The binder covers a surface of the ferric uptake regulation protein formed by two short helical stretches and neighbouring loops. This surface mixes exposed aromatic rings, positively charged side chains and a glycine-rich turn. All structures and outcomes here are computed: a model judges each change in binding, and nothing is measured experimentally.

The target sequence is: MDKKQSYEQTLQTSGLRITRQRRIILDILAYTDDHPNAFEIFQRANKIDSSISLSTVYRTMKILELNGTIHRHAFNGGPSRFEQADGEHHDHLIDIDTGQIIEFQSDIIENIQKEIAHSLGYDVIHHRLELYGKKRNS

The starting binder, a three-helix miniprotein, is: WSEIDEAMMEALIRELQRLARKLERGELDDEEREDAEALIEDLEALMDKAEREGGSDELAEQAREVIEVLRNN

Here is the predicted structure of the unmutated complex.
């Protein structure tokens, strides 16, 4: 099942009608690979349908977040950014001067996390790792 | 402080002002109140960023004013 169908099911089970405006928002979310904030989503949606309000975008994103379909991140005091919950996991390095987000993955870190959780009697279901740093040589 | 940051702050203020006018008319339902709270959270994050990075004092004042209206219910 693709991301768009999953998003639509989440909204419907939450009692929201799948309007044309919300379908547009869902299309944008399903095809983005960056970490947009709600305003960036709104700008893209508003270009398609100028009647889409910022509140409609926020409401749609809130429902998807509460049901675990997307993840919300509040990086370094800036506005929240969103990413799809996908099958391949990425961790984030945040440049504290610019707010740029650099994605990375390390099997070493993931194995260490699993070993720690197992020693405590747990299986890892999900993790987040955020590094905050400054660019060297800048 | 970028032009994108400023545009976002202006958009949040404009939408919250719209919701505040609905509140004054008694037309703001519970879902819209929750929407306003999420918008305020991001607006407050931008206000903090503006303070750190030299954003507009006028926009910061407008933000504080609209938040006050919405918090008075």
């Amino acid at each position: 099942m693709d991301k768009k169908q999953s998003y639509e099911q989440t909204l419907q089970t939450s009692g929201l009608r799948i309007t044309r405006q919300r379908r547009i928002i869902l299309d944008i979310l399903a095809y983005t690979d960056d970490h947009p904030n709600a305003f960036e989503i709104f700008q893209r949606a508003n270009k398609i349908d100028s009647s889409i309000s910022l509140s409609t975008v926020y409401r749609t994103m809130k429902i998807l977040e509460l049901n675990g379909t997307i993840h919300r991140h509040a990086f370094n005091g800036g506005p929240s950014r969103f990413e799809q919950a996908d099958g391949e996991h990425h961790d984030h390095l945040i440049d504290i001067d610019t707010g740029q987000i650099i994605e990375f993955q390390s099997d070493i870190i993931e194995n260490i996390q699993k070993e720690i959780a197992h020693s405590l009697g747990y299986d890892v279901i999900h993790h987040r790792l955020e590094l905050y740093g400054k660019k060297r040589n800048s | 402080w970028s032009e994108i940051d400023e545009a976002m702050m202006e958009a949040l203020i404009r939408e919250l002002q719209r919701l505040a006018r609905k509140l004054e008319r008694g037309e703001l339902d519970d879902e819209e109140r929750e929407d306003a709270e999420a918008l305020i959270e991001d607006l407050e994050a931008l206000m903090d960023k503006a303070e750190r990075e030299g954003g507009s004092d006028e926009l910061a004042e407008q933000a504080r004013e609209v938040i006050e209206v919405l918090r008075n219910n």

Binder helix 1 lies across the target's Phe39, Leu54 and Ser55, while helix 2 runs past its Tyr58, Arg59, Lys62 and Pro79. Each step makes substitutions in the incumbent, the best binder so far, and is compared with it.

## Step 1: Positions 12 and 15

Leucine 12 to phenylalanine and glutamate 15 to glutamine together underperform badly in silico. In the incumbent, Leu12 rests against the target's Leu54 and Tyr58, and Glu15 hydrogen-bonds to its Ser55. The variant cannot be placed reliably. A bulky ring may crowd this patch, but either substitution could be responsible.

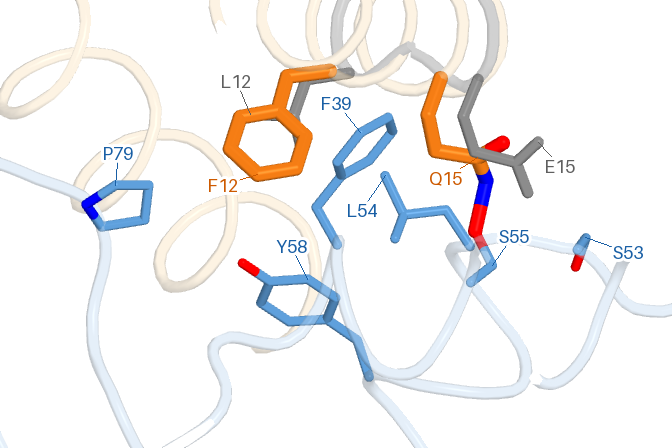
Leucine 12 to phenylalanine and glutamate 15 to glutamine near target Leu54, Ser55 and Tyr58, with old side chains gray, new ones orange and target residues blue. Throughout, dashed lines are the polar contacts of just the one model drawn; the description keeps to bonds found in a majority of the models.

## Step 2: Position 8

With methionine 8 to phenylalanine, predicted affinity rises. The ring meets the same target residues as the methionine: Asn37, Phe39 and Pro79. A rigid aromatic side chain probably fits better among the target's rings than a flexible one, even though binder Glu15 and Asp35 give up some contact. This variant becomes the incumbent.

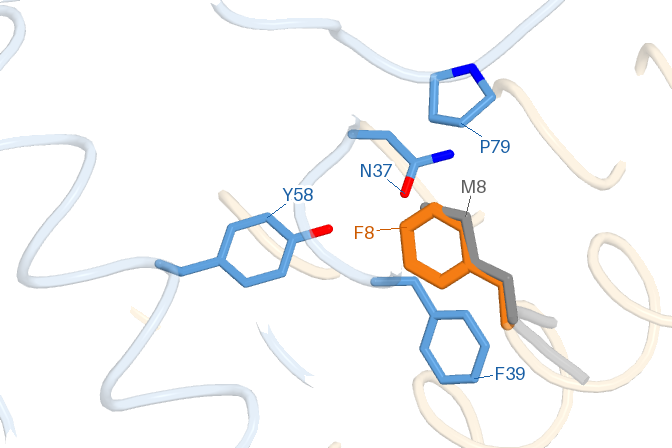
Methionine 8 to phenylalanine beside target Asn37, Phe39 and Pro79.

## Step 3: Positions 12 and 52

Leucine 12 to phenylalanine, now with arginine 52 to lysine, ranks far lower. No dependable binding arrangement emerges. Binder Arg52 only grazes the target's Gly77 and Gly78, so suspicion falls on Phe12, shared with step 1: the space against target Leu54 and Tyr58 may not suit a ring.

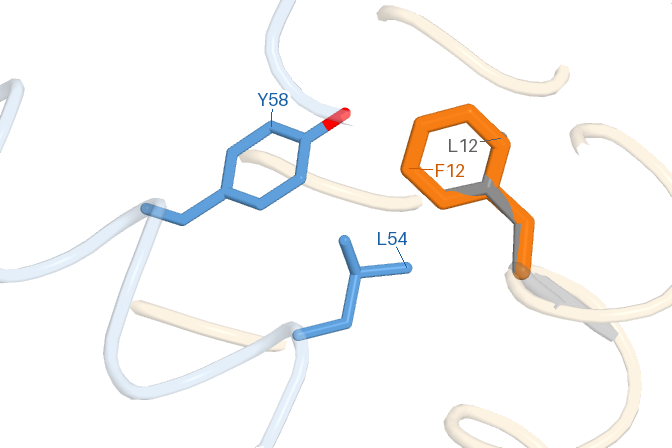
Leucine 12 to phenylalanine, overlaid on the earlier design's pose, by target Leu54 and Tyr58.

## Step 4: Positions 15 and 41

Glutamate 15 to arginine and glutamate 41 to leucine leave predicted affinity about level. Arg15 only brushes target Ser55, and Leu41 gives up the salt bridge to target Arg72. Neither original polar interaction seems essential, but the incumbent stays.

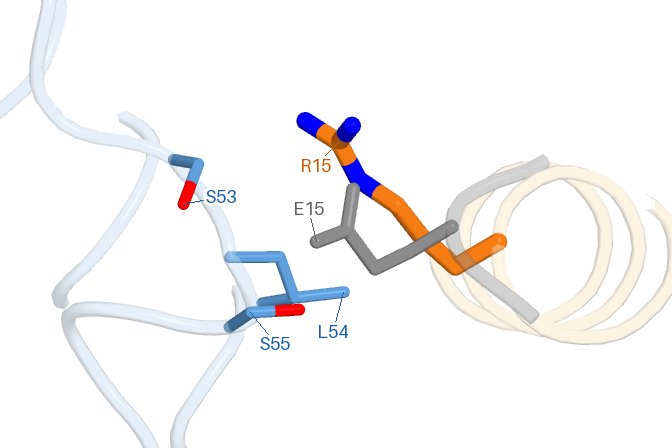
Glutamate 15 to arginine near target Leu54 and Ser55.

## Step 5: Positions 11 and 31

For alanine 11 to valine with glutamate 31 to glutamine, the predicted effect is negative. Valine extends the contact from target Phe39 to Phe42 and Leu54, while neutral Gln31 loses the salt bridge to target Arg59. Either crowding or the missing charge could explain the decline; touching more of the target is no guarantee of improvement.

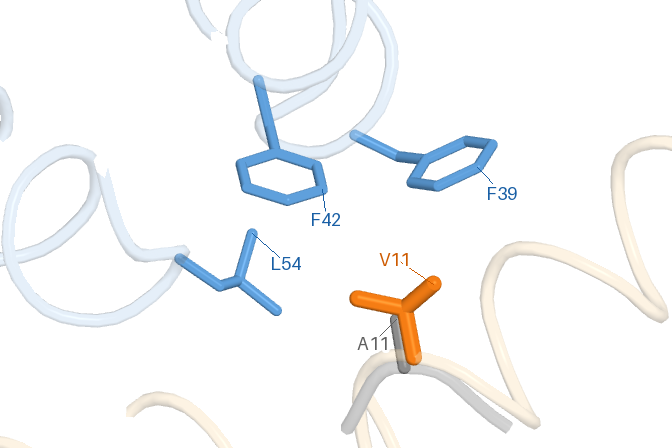
Alanine 11 to valine among target Phe39, Phe42 and Leu54.

## Step 6: Positions 11 and 45

Alanine 11 to valine with alanine 45 to histidine is predicted to destabilize the complex severely. The original alanines sit against target Phe39 and Gly78, respectively, and the variant's placement is uncertain. Val11 still allowed a defined complex in step 5, so a ring beside the glycine-rich turn may add to the trouble.

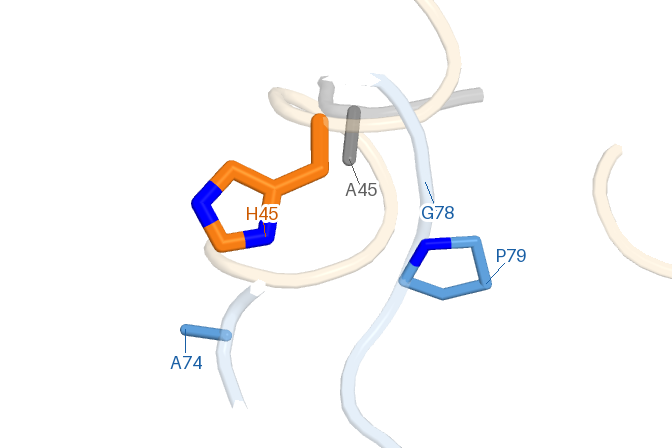
Alanine 45 to histidine by target Gly78 and Pro79.

## Step 7: Positions 4, 7, 11 and 49

Isoleucine 4 to phenylalanine, alanine 7 to leucine, alanine 11 to phenylalanine and lysine 49 to glutamine send predicted affinity sharply down. The first three positions all touch target Phe39, whereas Lys49 hardly reaches target Gly77. Enlarging them together plausibly leaves no room for Phe39, though the model offers no trustworthy complex to inspect.

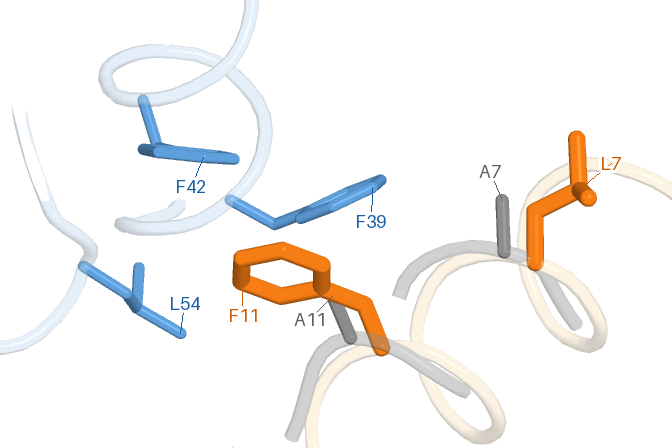
Alanine 11 to phenylalanine and alanine 7 to leucine near target Phe39, Phe42 and Leu54.

## Step 8: Positions 4 and 24

Isoleucine 4 to histidine with glutamate 24 to alanine outperforms the incumbent in silico. His4 keeps the contact with target Phe39 and also reaches Glu40, a mixed setting that suits a polar ring. Binder Glu15 regains a hydrogen bond to the backbone of target Ser55. Position 24 has no lasting contact, making histidine the likelier contributor, though it is not tested alone. Both substitutions are kept.

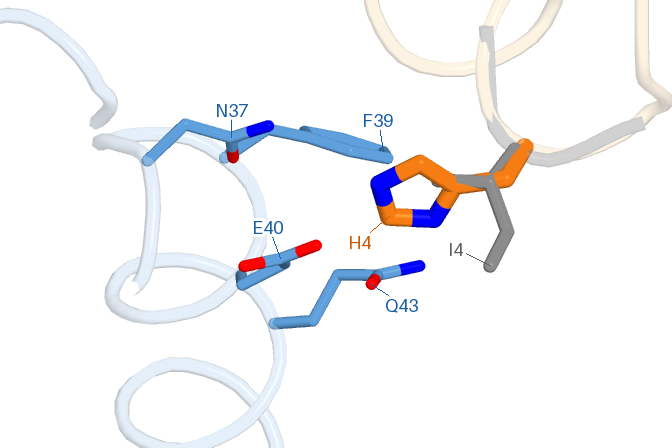
Isoleucine 4 to histidine beside target Phe39 and Glu40.

## Step 9: Position 31

Glutamate 31 to aspartate ranks about the same. The shorter acid loses the salt bridge and scarcely reaches target Arg59, and binder Arg52 loses a hydrogen bond to the backbone of target Gly77. These interactions appear dispensable here, and the incumbent is unchanged.

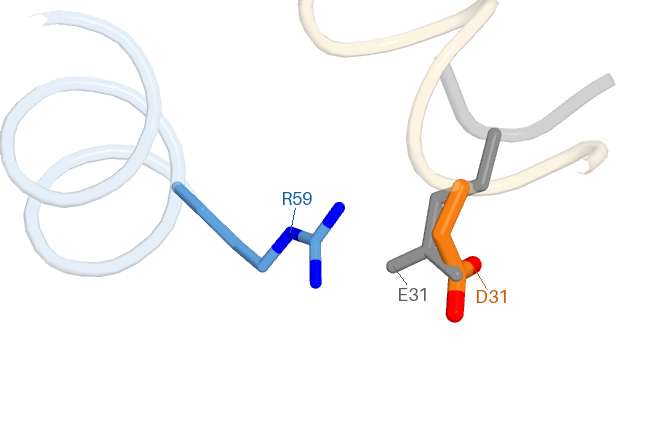
Glutamate 31 to aspartate near target Arg59.

## Step 10: Positions 45 and 58

The predicted effect of alanine 45 to lysine with glutamate 58 to arginine is neutral. Lys45 extends the contact from target Gly78 to Pro79 but brings its positive charge near target Arg72, so repulsion may cancel the added packing. Binder position 58 stays outside the interface. Neither substitution is kept.

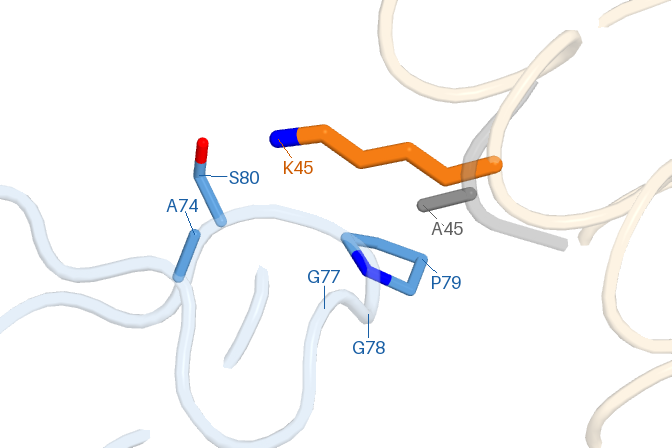
Alanine 45 to lysine along target Gly78 and Pro79.

## Step 11: Positions 39 and 45

Leucine 39 to alanine with alanine 45 to lysine is predicted to stabilize the complex. Ala39 gives up target Leu54 but still touches Tyr58. Lys45 again lies along target Gly78 and Pro79, and now hydrogen-bonds to the backbone of Phe75. Since lysine brought no gain in step 10, the smaller residue at 39 may let helix 2 settle more favorably. The pair enters the incumbent.

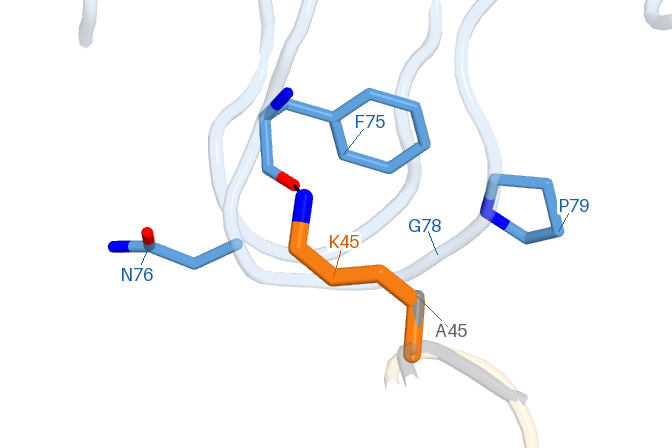
Alanine 45 to lysine near target Phe75, Gly78 and Pro79.

## Step 12: Positions 8, 45, 46 and 49

Phenylalanine 8 to methionine, lysine 45 to asparagine, leucine 46 to methionine and lysine 49 to threonine rank far below the incumbent. The model cannot settle on a complex. Binder Phe8, Lys45 and Leu46 all meet target Pro79, so the packing around it may be disrupted. Only the return to Met8 is independently known to rank lower.

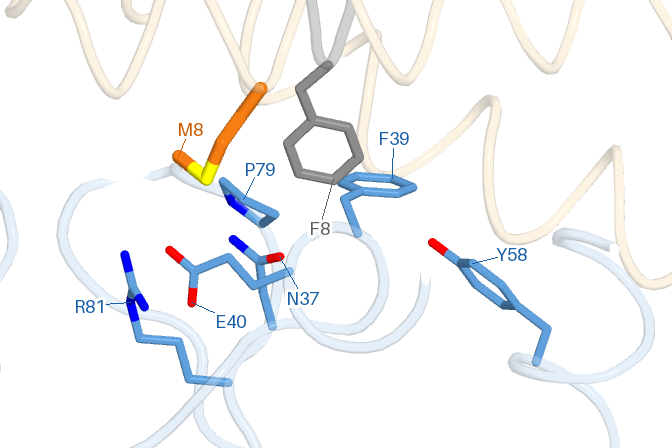
Phenylalanine 8 to methionine by target Asn37, Phe39 and Pro79.

## Step 13: Positions 29 and 31

Aspartate 29 to threonine with glutamate 31 to aspartate barely moves predicted affinity. Position 29 remains away from the target, and either acid at 31 only skims target Arg59. Binder Glu34 and Glu41 lose their salt bridges to target Lys62 and Arg72, which suggests these contribute little. The incumbent stands.

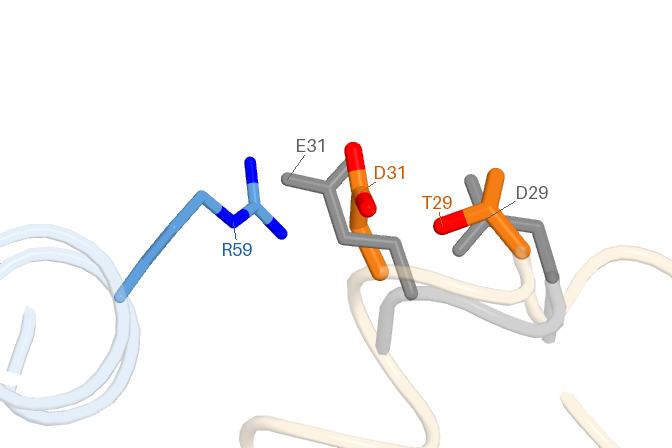
Glutamate 31 to aspartate and aspartate 29 to threonine, with target Arg59.

## Step 14: Positions 1, 10, 31 and 38

Tryptophan 1 to serine, glutamate 10 to alanine, glutamate 31 to aspartate and alanine 38 to serine together rank higher. Asp31 now lies against target Arg59, forming a salt bridge and a backbone hydrogen bond. Ser38 touches target Tyr58 as alanine did, and positions 1 and 10 make no stable contact. Asp31 was neutral twice before, so the gain seems to need its companions. All four carry forward.

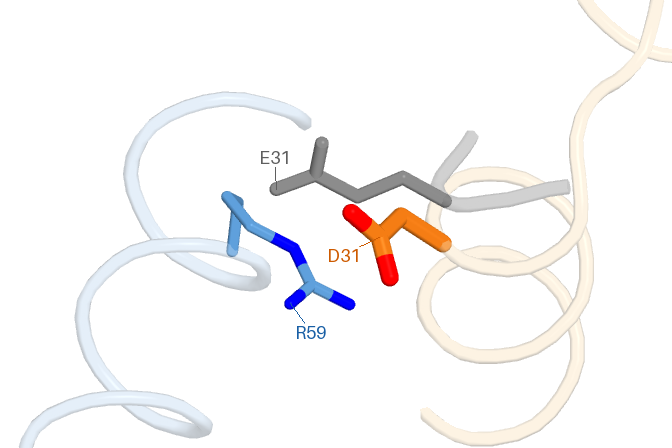
Glutamate 31 to aspartate beside target Arg59.

## Step 15: Positions 35 and 39

With aspartate 35 to tyrosine and alanine 39 to tryptophan, predicted affinity falls steeply. Tyr35 touches target Arg59 and Lys62 but forfeits the salt bridge to Arg59. Trp39 reaches target Ser55 as well as Tyr58, while binder Glu15 loses its packing against Ser55. Lost charge pairing and excess bulk are both plausible causes.

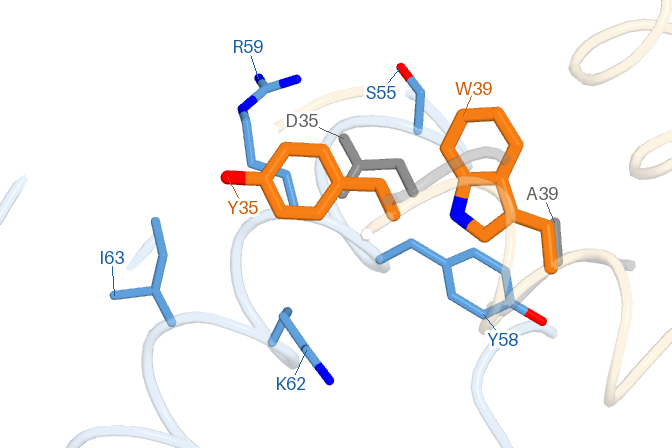
Aspartate 35 to tyrosine and alanine 39 to tryptophan near target Ser55, Tyr58, Arg59 and Lys62.

## Step 16: Positions 31 and 42

Aspartate 31 to glutamine with aspartate 42 to tyrosine has a strongly negative predicted effect, leaving no credible placement. Gln31 lacks the charge that pairs with target Arg59. Asp42 hydrogen-bonds to target Tyr58 and the Ser80 backbone while touching Pro79, a compact arrangement that tyrosine is unlikely to reproduce.

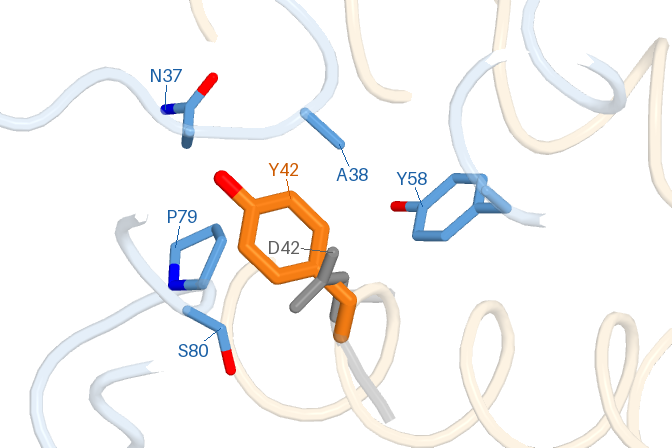
Aspartate 42 to tyrosine, overlaid on the earlier design's pose, by target Tyr58, Pro79 and Ser80.

## Step 17: Positions 8, 12, 41 and 46

Phenylalanine 8 to leucine, leucine 12 to isoleucine, glutamate 41 to leucine and leucine 46 to phenylalanine underperform by a wide margin in silico. The binder shifts. Leu8 leaves target Asn37 and Pro79, Ile12 trades Leu54 and Tyr58 for Phe39 and Phe42, and Phe46 adds contact with Phe39. Binder His4 and Ala7 lose that ring, and Leu41 touches nothing consistently. Side-chain shape evidently matters as well as hydrophobicity, though no single cause is isolated.

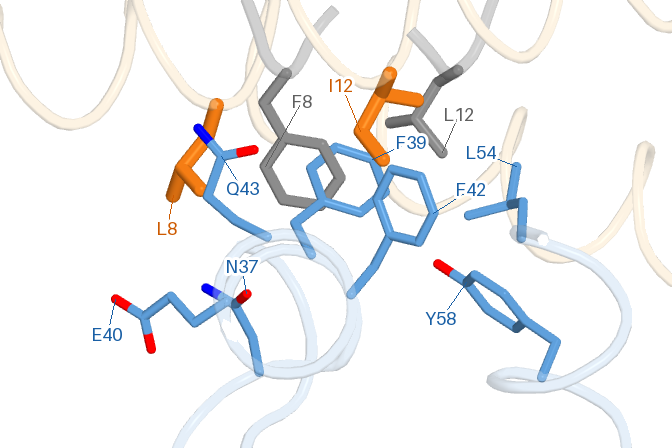
Phenylalanine 8 to leucine and leucine 12 to isoleucine near target Phe39, Phe42, Leu54 and Tyr58.

## Step 18: Positions 4, 34, 42 and 70

Histidine 4 to glutamate, glutamate 34 to glutamine, aspartate 42 to leucine and leucine 70 to phenylalanine are predicted to destabilize the complex greatly. Its geometry becomes uncertain. Leu42 cannot supply the aspartate's side-chain hydrogen bonds, and Glu4 would bring a like charge toward target Glu40. Effects at position 34, beside target Lys62, or 70, outside the interface, cannot be excluded.

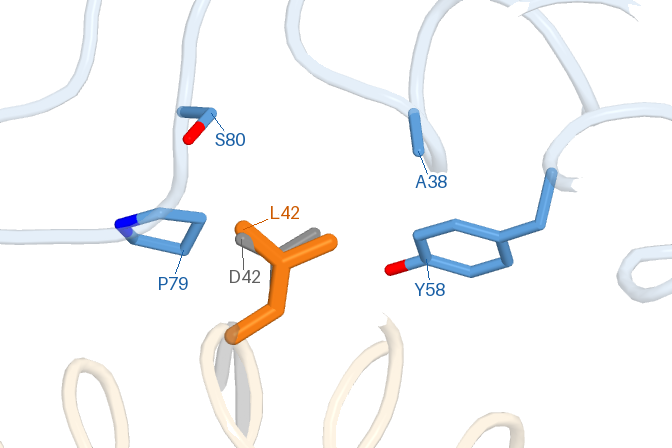
Aspartate 42 to leucine, overlaid on the earlier design's pose, by target Tyr58, Pro79 and Ser80.

## Step 19: Positions 38 and 45

Serine 38 to proline with lysine 45 to glutamine performs on a par with the incumbent in silico. Pro38 still touches target Tyr58, although proline usually strains a helix. Gln45 hydrogen-bonds to the backbone of target Gly77 instead of Phe75, so a long neutral donor can apparently serve here too. Neither substitution is adopted.

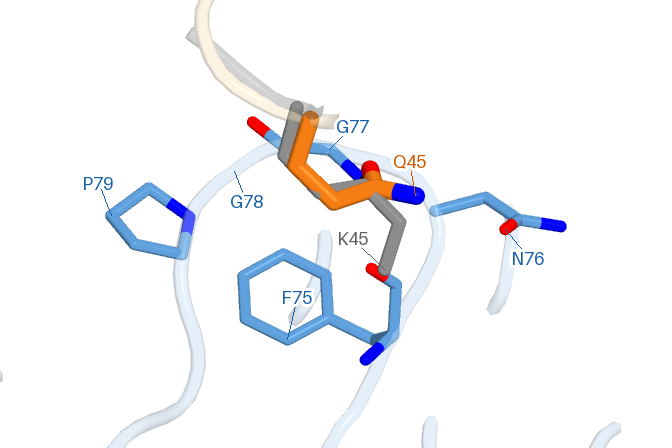
Lysine 45 to glutamine along target Phe75, Gly77 and Gly78.

## What the target wants

The best design comes from step 14. It combines the substitutions of steps 2, 8, 11 and 14, ranks far above the start and has a confidently predicted interface.

Its sequence is: SSEHDEAFMAALIRELQRLARKLARGELDDDEREDAESAIEDLEKLMDKAEREGGSDELAEQAREVIEVLRNN

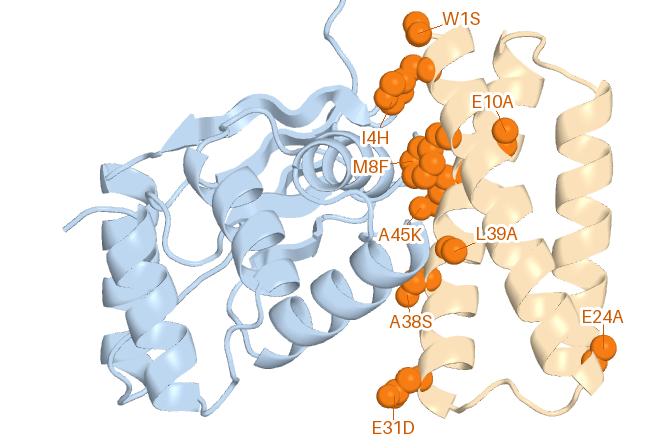
The final complex, with the target pale blue, the binder pale orange and side chains that differ from the start as orange spheres.

On binder helix 1, the predictions favor phenylalanine at 8, against target Asn37, Phe39 and Pro79; this is the one gain traced to a single substitution. They also favor histidine at 4, alanines at 7 and 11 around target Phe39, and leucine at 12 against Leu54 and Tyr58.

On helix 2, they favor acids at 31 and 35 facing target Arg59, a small residue at 39 beside Tyr58, and aspartate at 42 linking Tyr58 to the Ser80 backbone. Position 45 accepts lysine or glutamine along the glycine-rich turn, with Leu46 against target Pro79. Polar contacts from binder positions 15, 34 and 41 appear more negotiable.

The predictions argue against added bulk at 7, 11, 12 and 39, and against replacing Asp35 or Asp42, although these warnings all come from combined substitutions.